Scientist: The target is a Streptomyces killer toxin-like beta/gamma crystallin domain-containing protein from Streptosporangiales, possibly just one domain of it.

Its sequence is: MALAAGAVVGVTTTANAAGTSPSTWGCYAQWWDTAFAGKCSKATQAIWPVYLYGDCAFELDLELGSYSLPKGYSGTFASSECTISVNQAYLLFS

The starting nanobody is: QVQLQESGGGLVQAGGSLRLSCAASGSISSDDPMGWYRQAPGKQREFVAISTNGWTQEAGSVKGRFTISRDNAKNTVYLQMNSLEPEDTAVYYCNVFKDGKLYWGQGTQVTVSA

This is the structural model for those sequences.
């Protein structure tokens, strides 16, 4: 079967983030070439407010928010994109 | 690979209501956030509402007037817009975030006359 040594080669994932911010209360930011997102992996407490910032190359930073997250939240709660590329992304809680 | 089609925009008098719909084609799951954004002439695109895996939130500026809902079986997200004001006039965009990429619809015009 063609699935021998090359089976997984047929799946080229492009989902790897270019970077990930430190986690606070289980929540963090990730970014790719042009997109950035706020995510949590089981938020350890209820959190409000949460803002997602994207440091965009050659343009003003983007701010999204505010968000209110329940304790235990898992998943992506915010996302946006820069026009050219993302230098980094991070969360702020005030 | 993901295509979004918005509908339901139009002209409405202040105090009126509209319901926007956005159907996604392609492979998405309830974990892939779908949301609504809007952009008025000369302004930056503004967050309106988001739905992810049963969690929803609307922006403070539309608090109590707009409600996002989602039908995962139809890969469709809705925006119920009540008590519309002229300041709500904008092009409304649907999006979905999947695998590190944002996919946007072409937008639907909402115009609220005084």
């Amino acid at each position: 079967m063609a699935l021998a040594a090359g089976a997984v080669v047929g799946v080229t994932t492009t989902a790897n983030a270019a970077g990930t911010s430190p986690s606070t209360w289980g929540c963090y930011a990730q970014w790719w070439d042009t997109a950035f997102a706020g995510k949590c992996s089981k938020a350890t407490q209820a959190i409000w407010p949460v803002y997602l910032y994207g440091d965009c190359a050659f343009e003003l930073d983007l701010e999204l928010g505010s968000y209110s997250l329940p304790k235990g939240y898992s998943g992506t709660f915010a996302s946006s994109e820069c026009t050219i590329s993302v230098n980094q992304a991070y969360l702020l809680f005030s | 690979q993901v295509q979004l089609q918005e509908s339901g925009g139009g002209l409405v008098q202040a105090g009126g209501s509209l319901r926007l719909s956005c159907a996604a084609s392609g492979s998405i799951s309830s974990d892939d956030p779908m949301g609504w954004y809007r952009q008025a002439p000369g302004k930056q695109r503004e967050f309106v509402a988001i739905s992810t895996n049963g969690w929803t939130q609307e922006a403070g500026s539309v608090k109590g007037r707009f409600t996002i809902s989602r039908d995962n079986a139809k890969n469709t997200v809705y925006l119920q817009m009540n008590s519309l004001e002229p300041e709500d006039t904008a092009v409304y965009y649907c999006n979905v975030f999947k695998d590190g990429k944002l996919y946007w619809g072409q937008g639907t015009q909402v115009t609220v006359s005084a």

Where is the site?

Colleague: Mostly on the target's strands, including Phe77 through Glu81, with loop residues such as Trp32, Tyr67 and Tyr73. Numbering is sequential along each chain, with no antibody scheme. All structures and outcomes here are predictions, unsupported by any experiment.

Scientist: What does Trp55→Phe do in the binder's CDR2?

Colleague: It scores about level, so Trp55 stays. Both rings rest against target Leu69, Tyr73 and Phe77, while phenylalanine trades Pro70 for Tyr67.

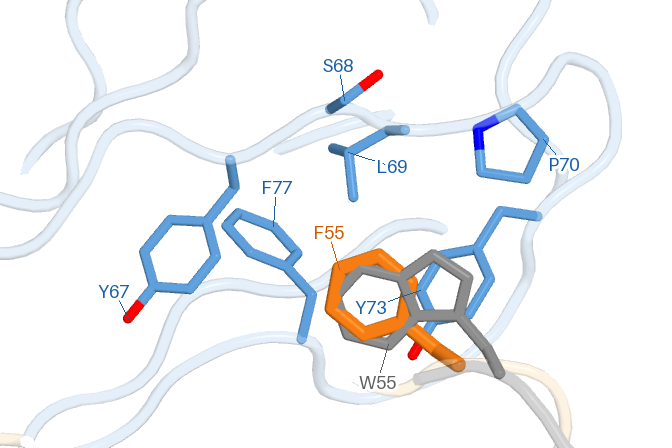
Trp55→Phe, with the old side chain gray, the new one orange, and target residues including Tyr67, Leu69, Tyr73 and Phe77 blue. Throughout, dashed lines are the polar contacts of just the one model drawn; the text counts only contacts that most of the models share.

Scientist: And Leu102→Phe in CDR3?

Colleague: It underperforms badly in silico and is dropped. Leucine lies along target Ser79, Ser80 and Glu81, whereas the variant cannot be placed reliably. A rigid ring may fit poorly against that strand.

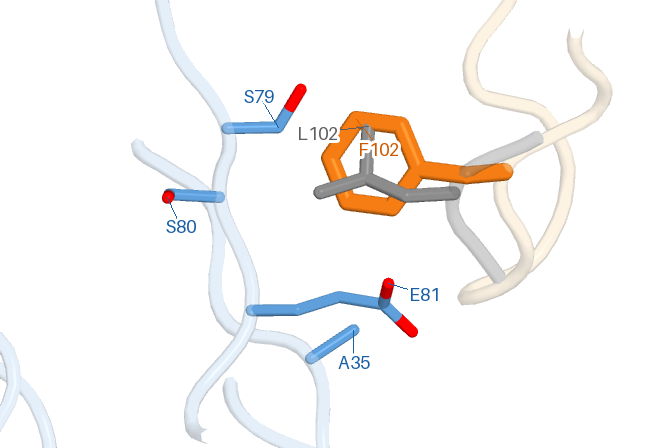
Leu102→Phe beside target Ala35, Ser79, Ser80 and Glu81.

Scientist: What about Thr52→Val in CDR2 with Asp99→Asn in CDR3?

Colleague: The pair is superior by the score and enters the working design. Thr52 hydrogen-bonds to the backbone of target Thr76, while valine only grazes Tyr73 and Thr76. Either residue at binder position 99 brushes target Thr14 and Ala15. These contacts don't explain the gain, and this step cannot separate the mutations.

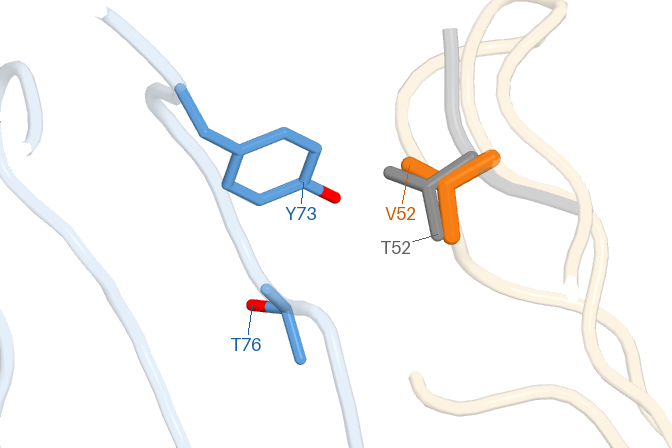
Thr52→Val near target Tyr73 and Thr76.

Scientist: How does Gly100→Leu fare in CDR3?

Colleague: It is far inferior by the score, so glycine remains. Gly100 skims target Trp32 and Ala35, and with leucine no dependable pose emerges. Perhaps the loop cannot accommodate a branched, nonpolar side chain there.

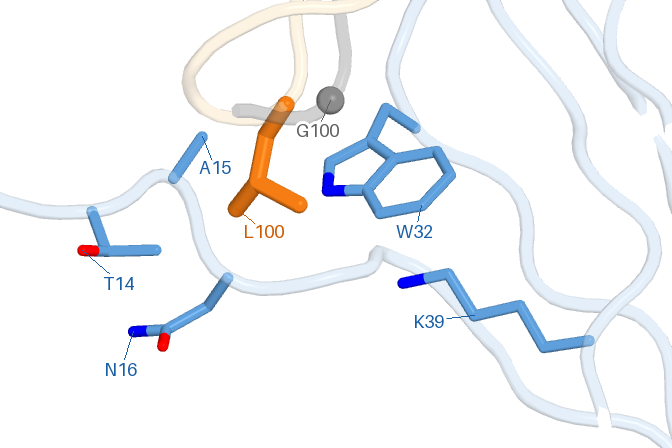
Gly100→Leu laid onto the earlier design's pose, near target Ala15, Trp32 and Lys39.

Scientist: Suppose the binder loses a side chain, with Val52→Gly?

Colleague: That underperforms the working design in silico, and valine stays. The light touch on target Thr76 disappears, as does binder Gln57's hydrogen bond to the target's Ser66 backbone. Glycine may leave CDR2 too loose.

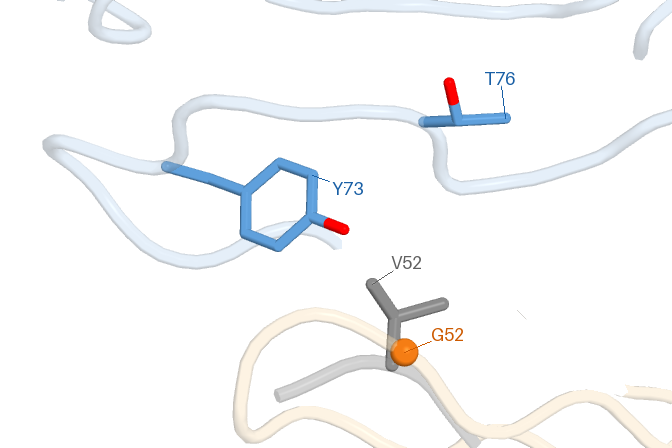
Val52→Gly beside target Tyr73 and Thr76.

Scientist: What happens with Gly100→His?

Colleague: The score hardly moves, and it isn't adopted. Histidine packs against target Trp32 and hydrogen-bonds to it, where glycine has only glancing contact. Added contacts evidently need not help, and size alone seems not to be leucine's problem here.

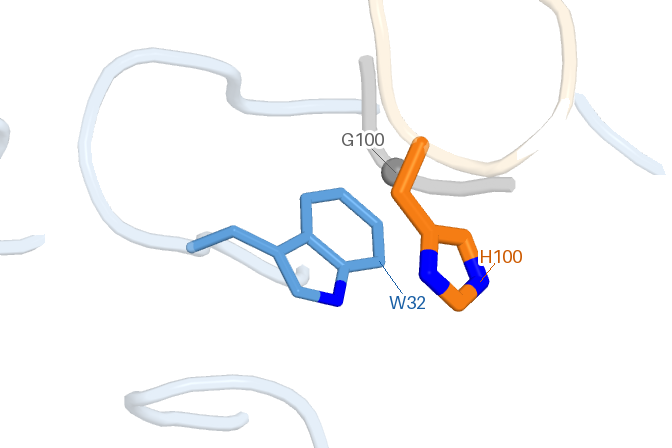
Gly100→His with target Trp32.

Scientist: And Leu102→Val?

Colleague: It roughly ties, so leucine is kept. The shorter valine still meets target Ser80 and Glu81 but misses Ser79, and binder Ile50 loses contact with target Phe77. A smaller aliphatic residue appears tolerable here.

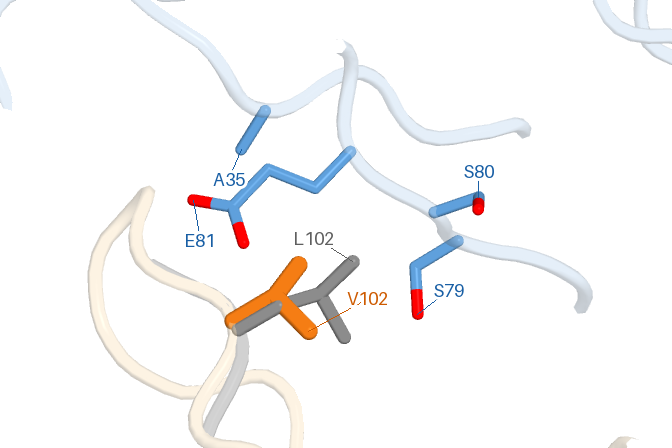
Leu102→Val near target Ala35, Ser79, Ser80 and Glu81.

Scientist: In CDR1, what comes of Pro33→Val?

Colleague: It underperforms by a wide margin in silico and is discarded. Proline sits against target Thr76, but the variant's placement is uncertain. Valine branches right beside the backbone, which might crowd this spot.

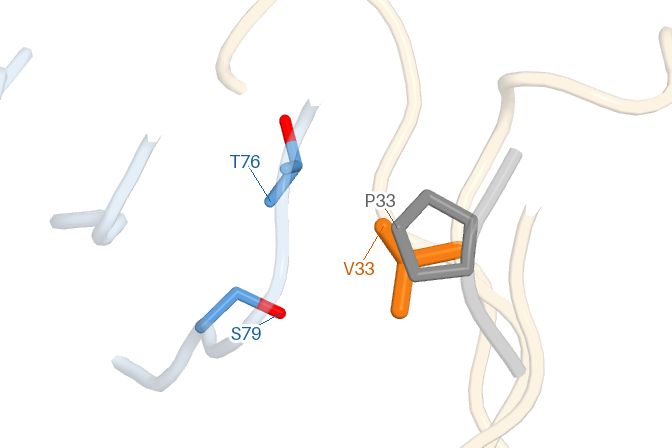
Pro33→Val beside target Thr76 and Ser79.

Scientist: What about Trp55→Phe now that the binder carries Val52 and Asn99?

Colleague: Here it is inferior by the score, so tryptophan stays. Tryptophan spans target Leu69, Pro70, Tyr73 and Phe77, while phenylalanine reaches only Tyr73. Binder Gln57 also loses its bond to the target's Ser66 backbone. A mutation that is neutral in one background can be costly in another.

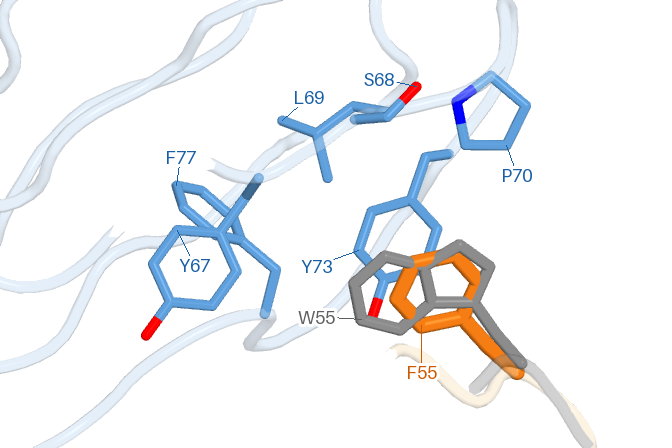
Trp55→Phe among target Tyr67, Leu69, Pro70, Tyr73 and Phe77.

Scientist: And Phe97→Ser with Leu102→Arg, both in CDR3?

Colleague: Together they heavily underperform in silico, and neither is kept. Phe97 normally contacts target Trp32, Ala37, Thr76 and Ser79, and Leu102 covers target Ser79 through Glu81. The variant has no trustworthy pose. Losing nonpolar packing is a plausible cause, though neither mutation can be singled out.

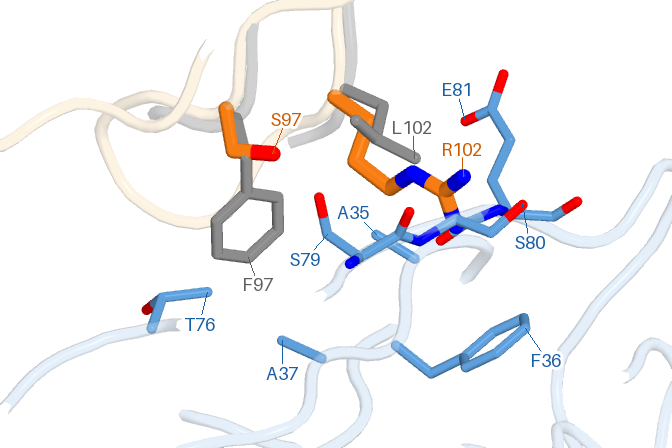
Phe97→Ser and Leu102→Arg laid onto the earlier design's pose, near target Ala37, Thr76, Ser79 and Glu81.

Scientist: How do Val52→Ala and Gly54→Leu do together in CDR2?

Colleague: By the score they are inferior, so both are dropped. Alanine grazes target Tyr73 and Thr76 as valine does, and binder position 54 has no lasting contact either way. The contacts leave this loss unexplained.

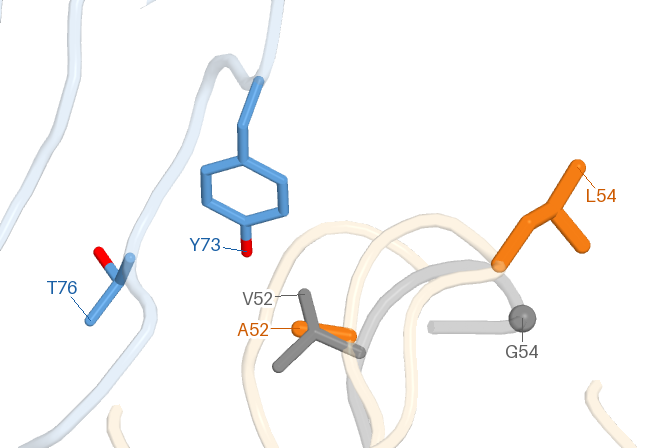
Val52→Ala and Gly54→Leu with target Tyr73 and Thr76.

Scientist: What does Pro33→Ala do?

Colleague: It greatly outperforms the working design in silico and is carried forward. Alanine rests on target Thr76 like proline, while binder Gln57 stops packing against target Ser68, so contacts don't account for the gain. A small residue may relieve proline's backbone constraint without valine's crowding.

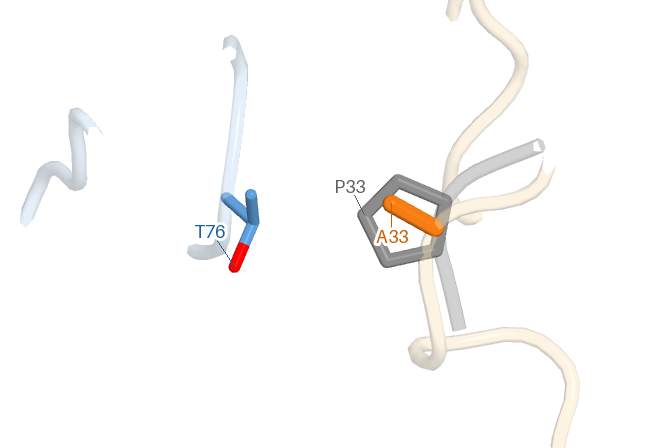
Pro33→Ala beside target Thr76.

Scientist: And Val52→Pro combined with Phe97→Leu?

Colleague: That step is much inferior by the score and is set aside. Proline packs against target Tyr73, Gly75 and Thr76, but leucine keeps only Trp32, losing Ala37 and Ser79. Elsewhere, binder Ile50 gains target Ala78, binder Trp55 trades target Leu69 and Phe77 for Pro70, and binder Gln57 loses its bond to target Ser66. Either mutation could drive this rearrangement.

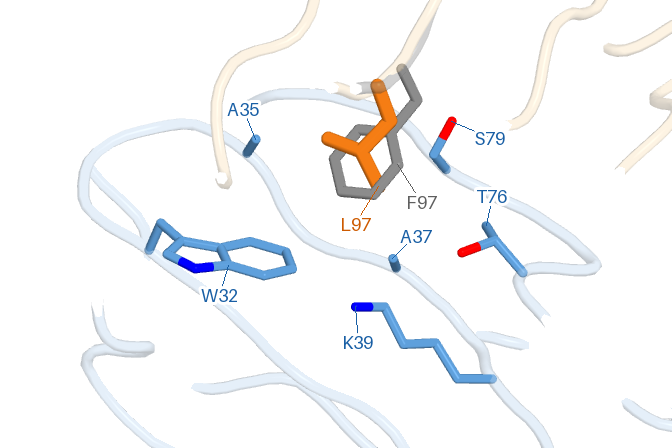
Phe97→Leu near target Trp32, Ala37, Thr76 and Ser79.

Scientist: How about Leu102→Met?

Colleague: Methionine outperforms leucine in silico and joins the working design. It covers the same target residues, Ser79, Ser80 and Glu81, while binder Ala33 loses its packing against target Thr76. No new contact explains the gain, but a flexible, unbranched chain may follow the strand better than leucine, valine or phenylalanine.

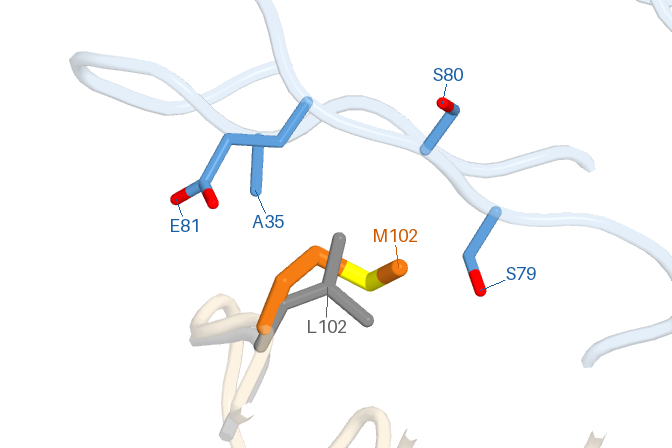
Leu102→Met beside target Ala35, Ser79, Ser80 and Glu81.

Scientist: What comes of Thr56→Ser in CDR2?

Colleague: The result is essentially unchanged, and threonine stays. Neither residue engages the target consistently, so the missing methyl group probably matters little.

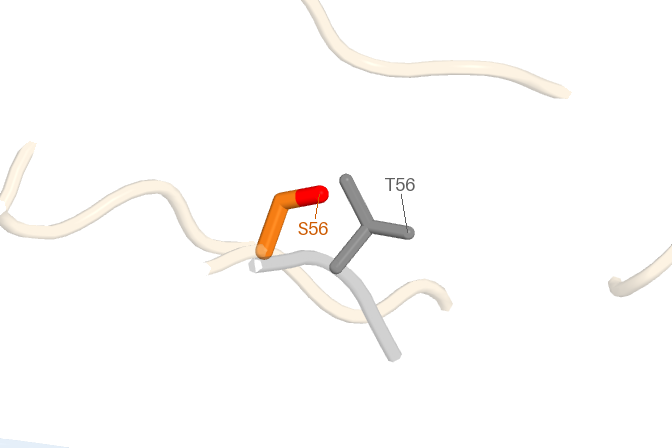
Thr56→Ser, with no target residue close enough to be drawn.

Scientist: And Phe97→Ile?

Colleague: In silico it underperforms severely, so phenylalanine remains. The ring touches target Trp32, Ala37, Thr76 and Ser79, whereas isoleucine yields no convincing pose. This single mutation suggests that being hydrophobic isn't enough, and that the ring's flat shape and reach matter.

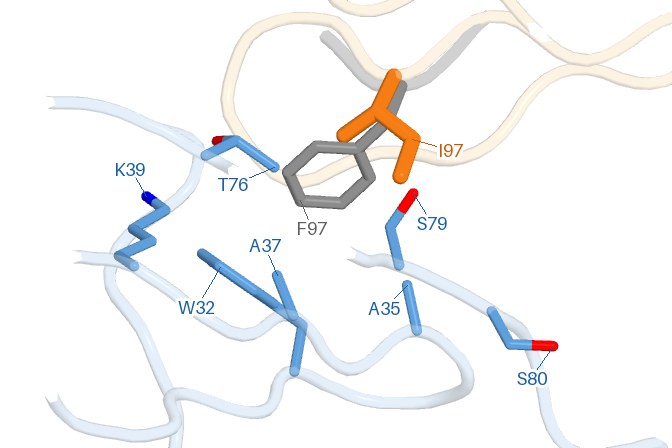
Phe97→Ile laid onto the earlier design's pose, near target Trp32, Ala37, Thr76 and Ser79.

Scientist: What does the reversal Asn99→Asp do?

Colleague: It comes out about even, so Asn99 stays. Both residues merely brush target Ala15. This hints that Thr52→Val supplies the gain in the earlier pair, although the background now differs.

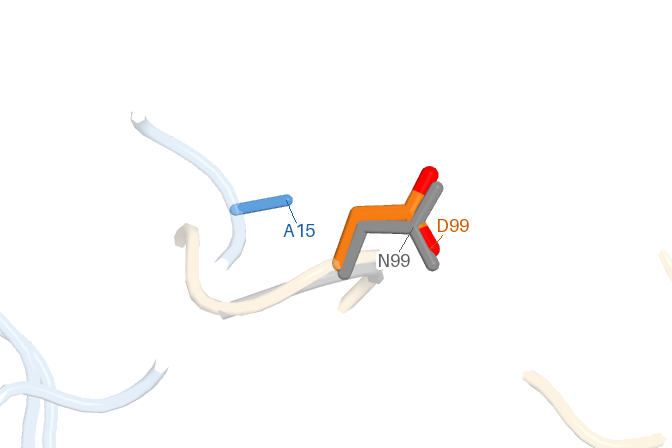
Asn99→Asp near target Ala15.

Scientist: Which design is best overall?

Colleague: The one carrying Pro33→Ala, Thr52→Val, Asp99→Asn and Leu102→Met. It is far superior to the start by the score, and its interface is confidently predicted.

Its sequence is: QVQLQESGGGLVQAGGSLRLSCAASGSISSDDAMGWYRQAPGKQREFVAISVNGWTQEAGSVKGRFTISRDNAKNTVYLQMNSLEPEDTAVYYCNVFKNGKMYWGQGTQVTVSA

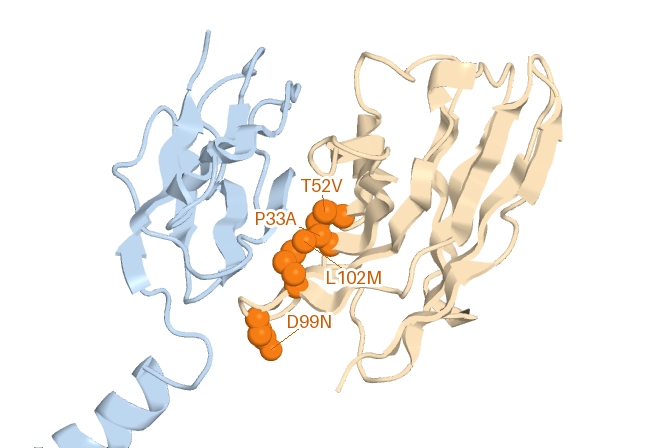
The whole final complex, with the target pale blue, the binder pale orange, and side chains that differ from the start as orange spheres.

Scientist: So what does this target want from a binder?

Colleague: The predictions favor two aromatic anchors: Phe97 against target Trp32, Ala37, Thr76 and Ser79, and Trp55 against target Leu69, Tyr73 and Phe77. They also favor flexible methionine at binder position 102, small alanine at 33 and probably valine at 52.

Other binder residues support the modelled interface, though no step varies them. Phe47 packs against target Leu64 and Tyr67, and binder Ile50 against target Phe77. The binder's Tyr37, Gln57 and Trp104 hydrogen-bond to the target's Ser79 backbone, Ser68 backbone and Glu81, respectively.

On the binder, the predictions argue against giving up the ring at 97, shrinking Trp55, or placing phenylalanine at 102, valine at 33, glycine at 52 or leucine at 100.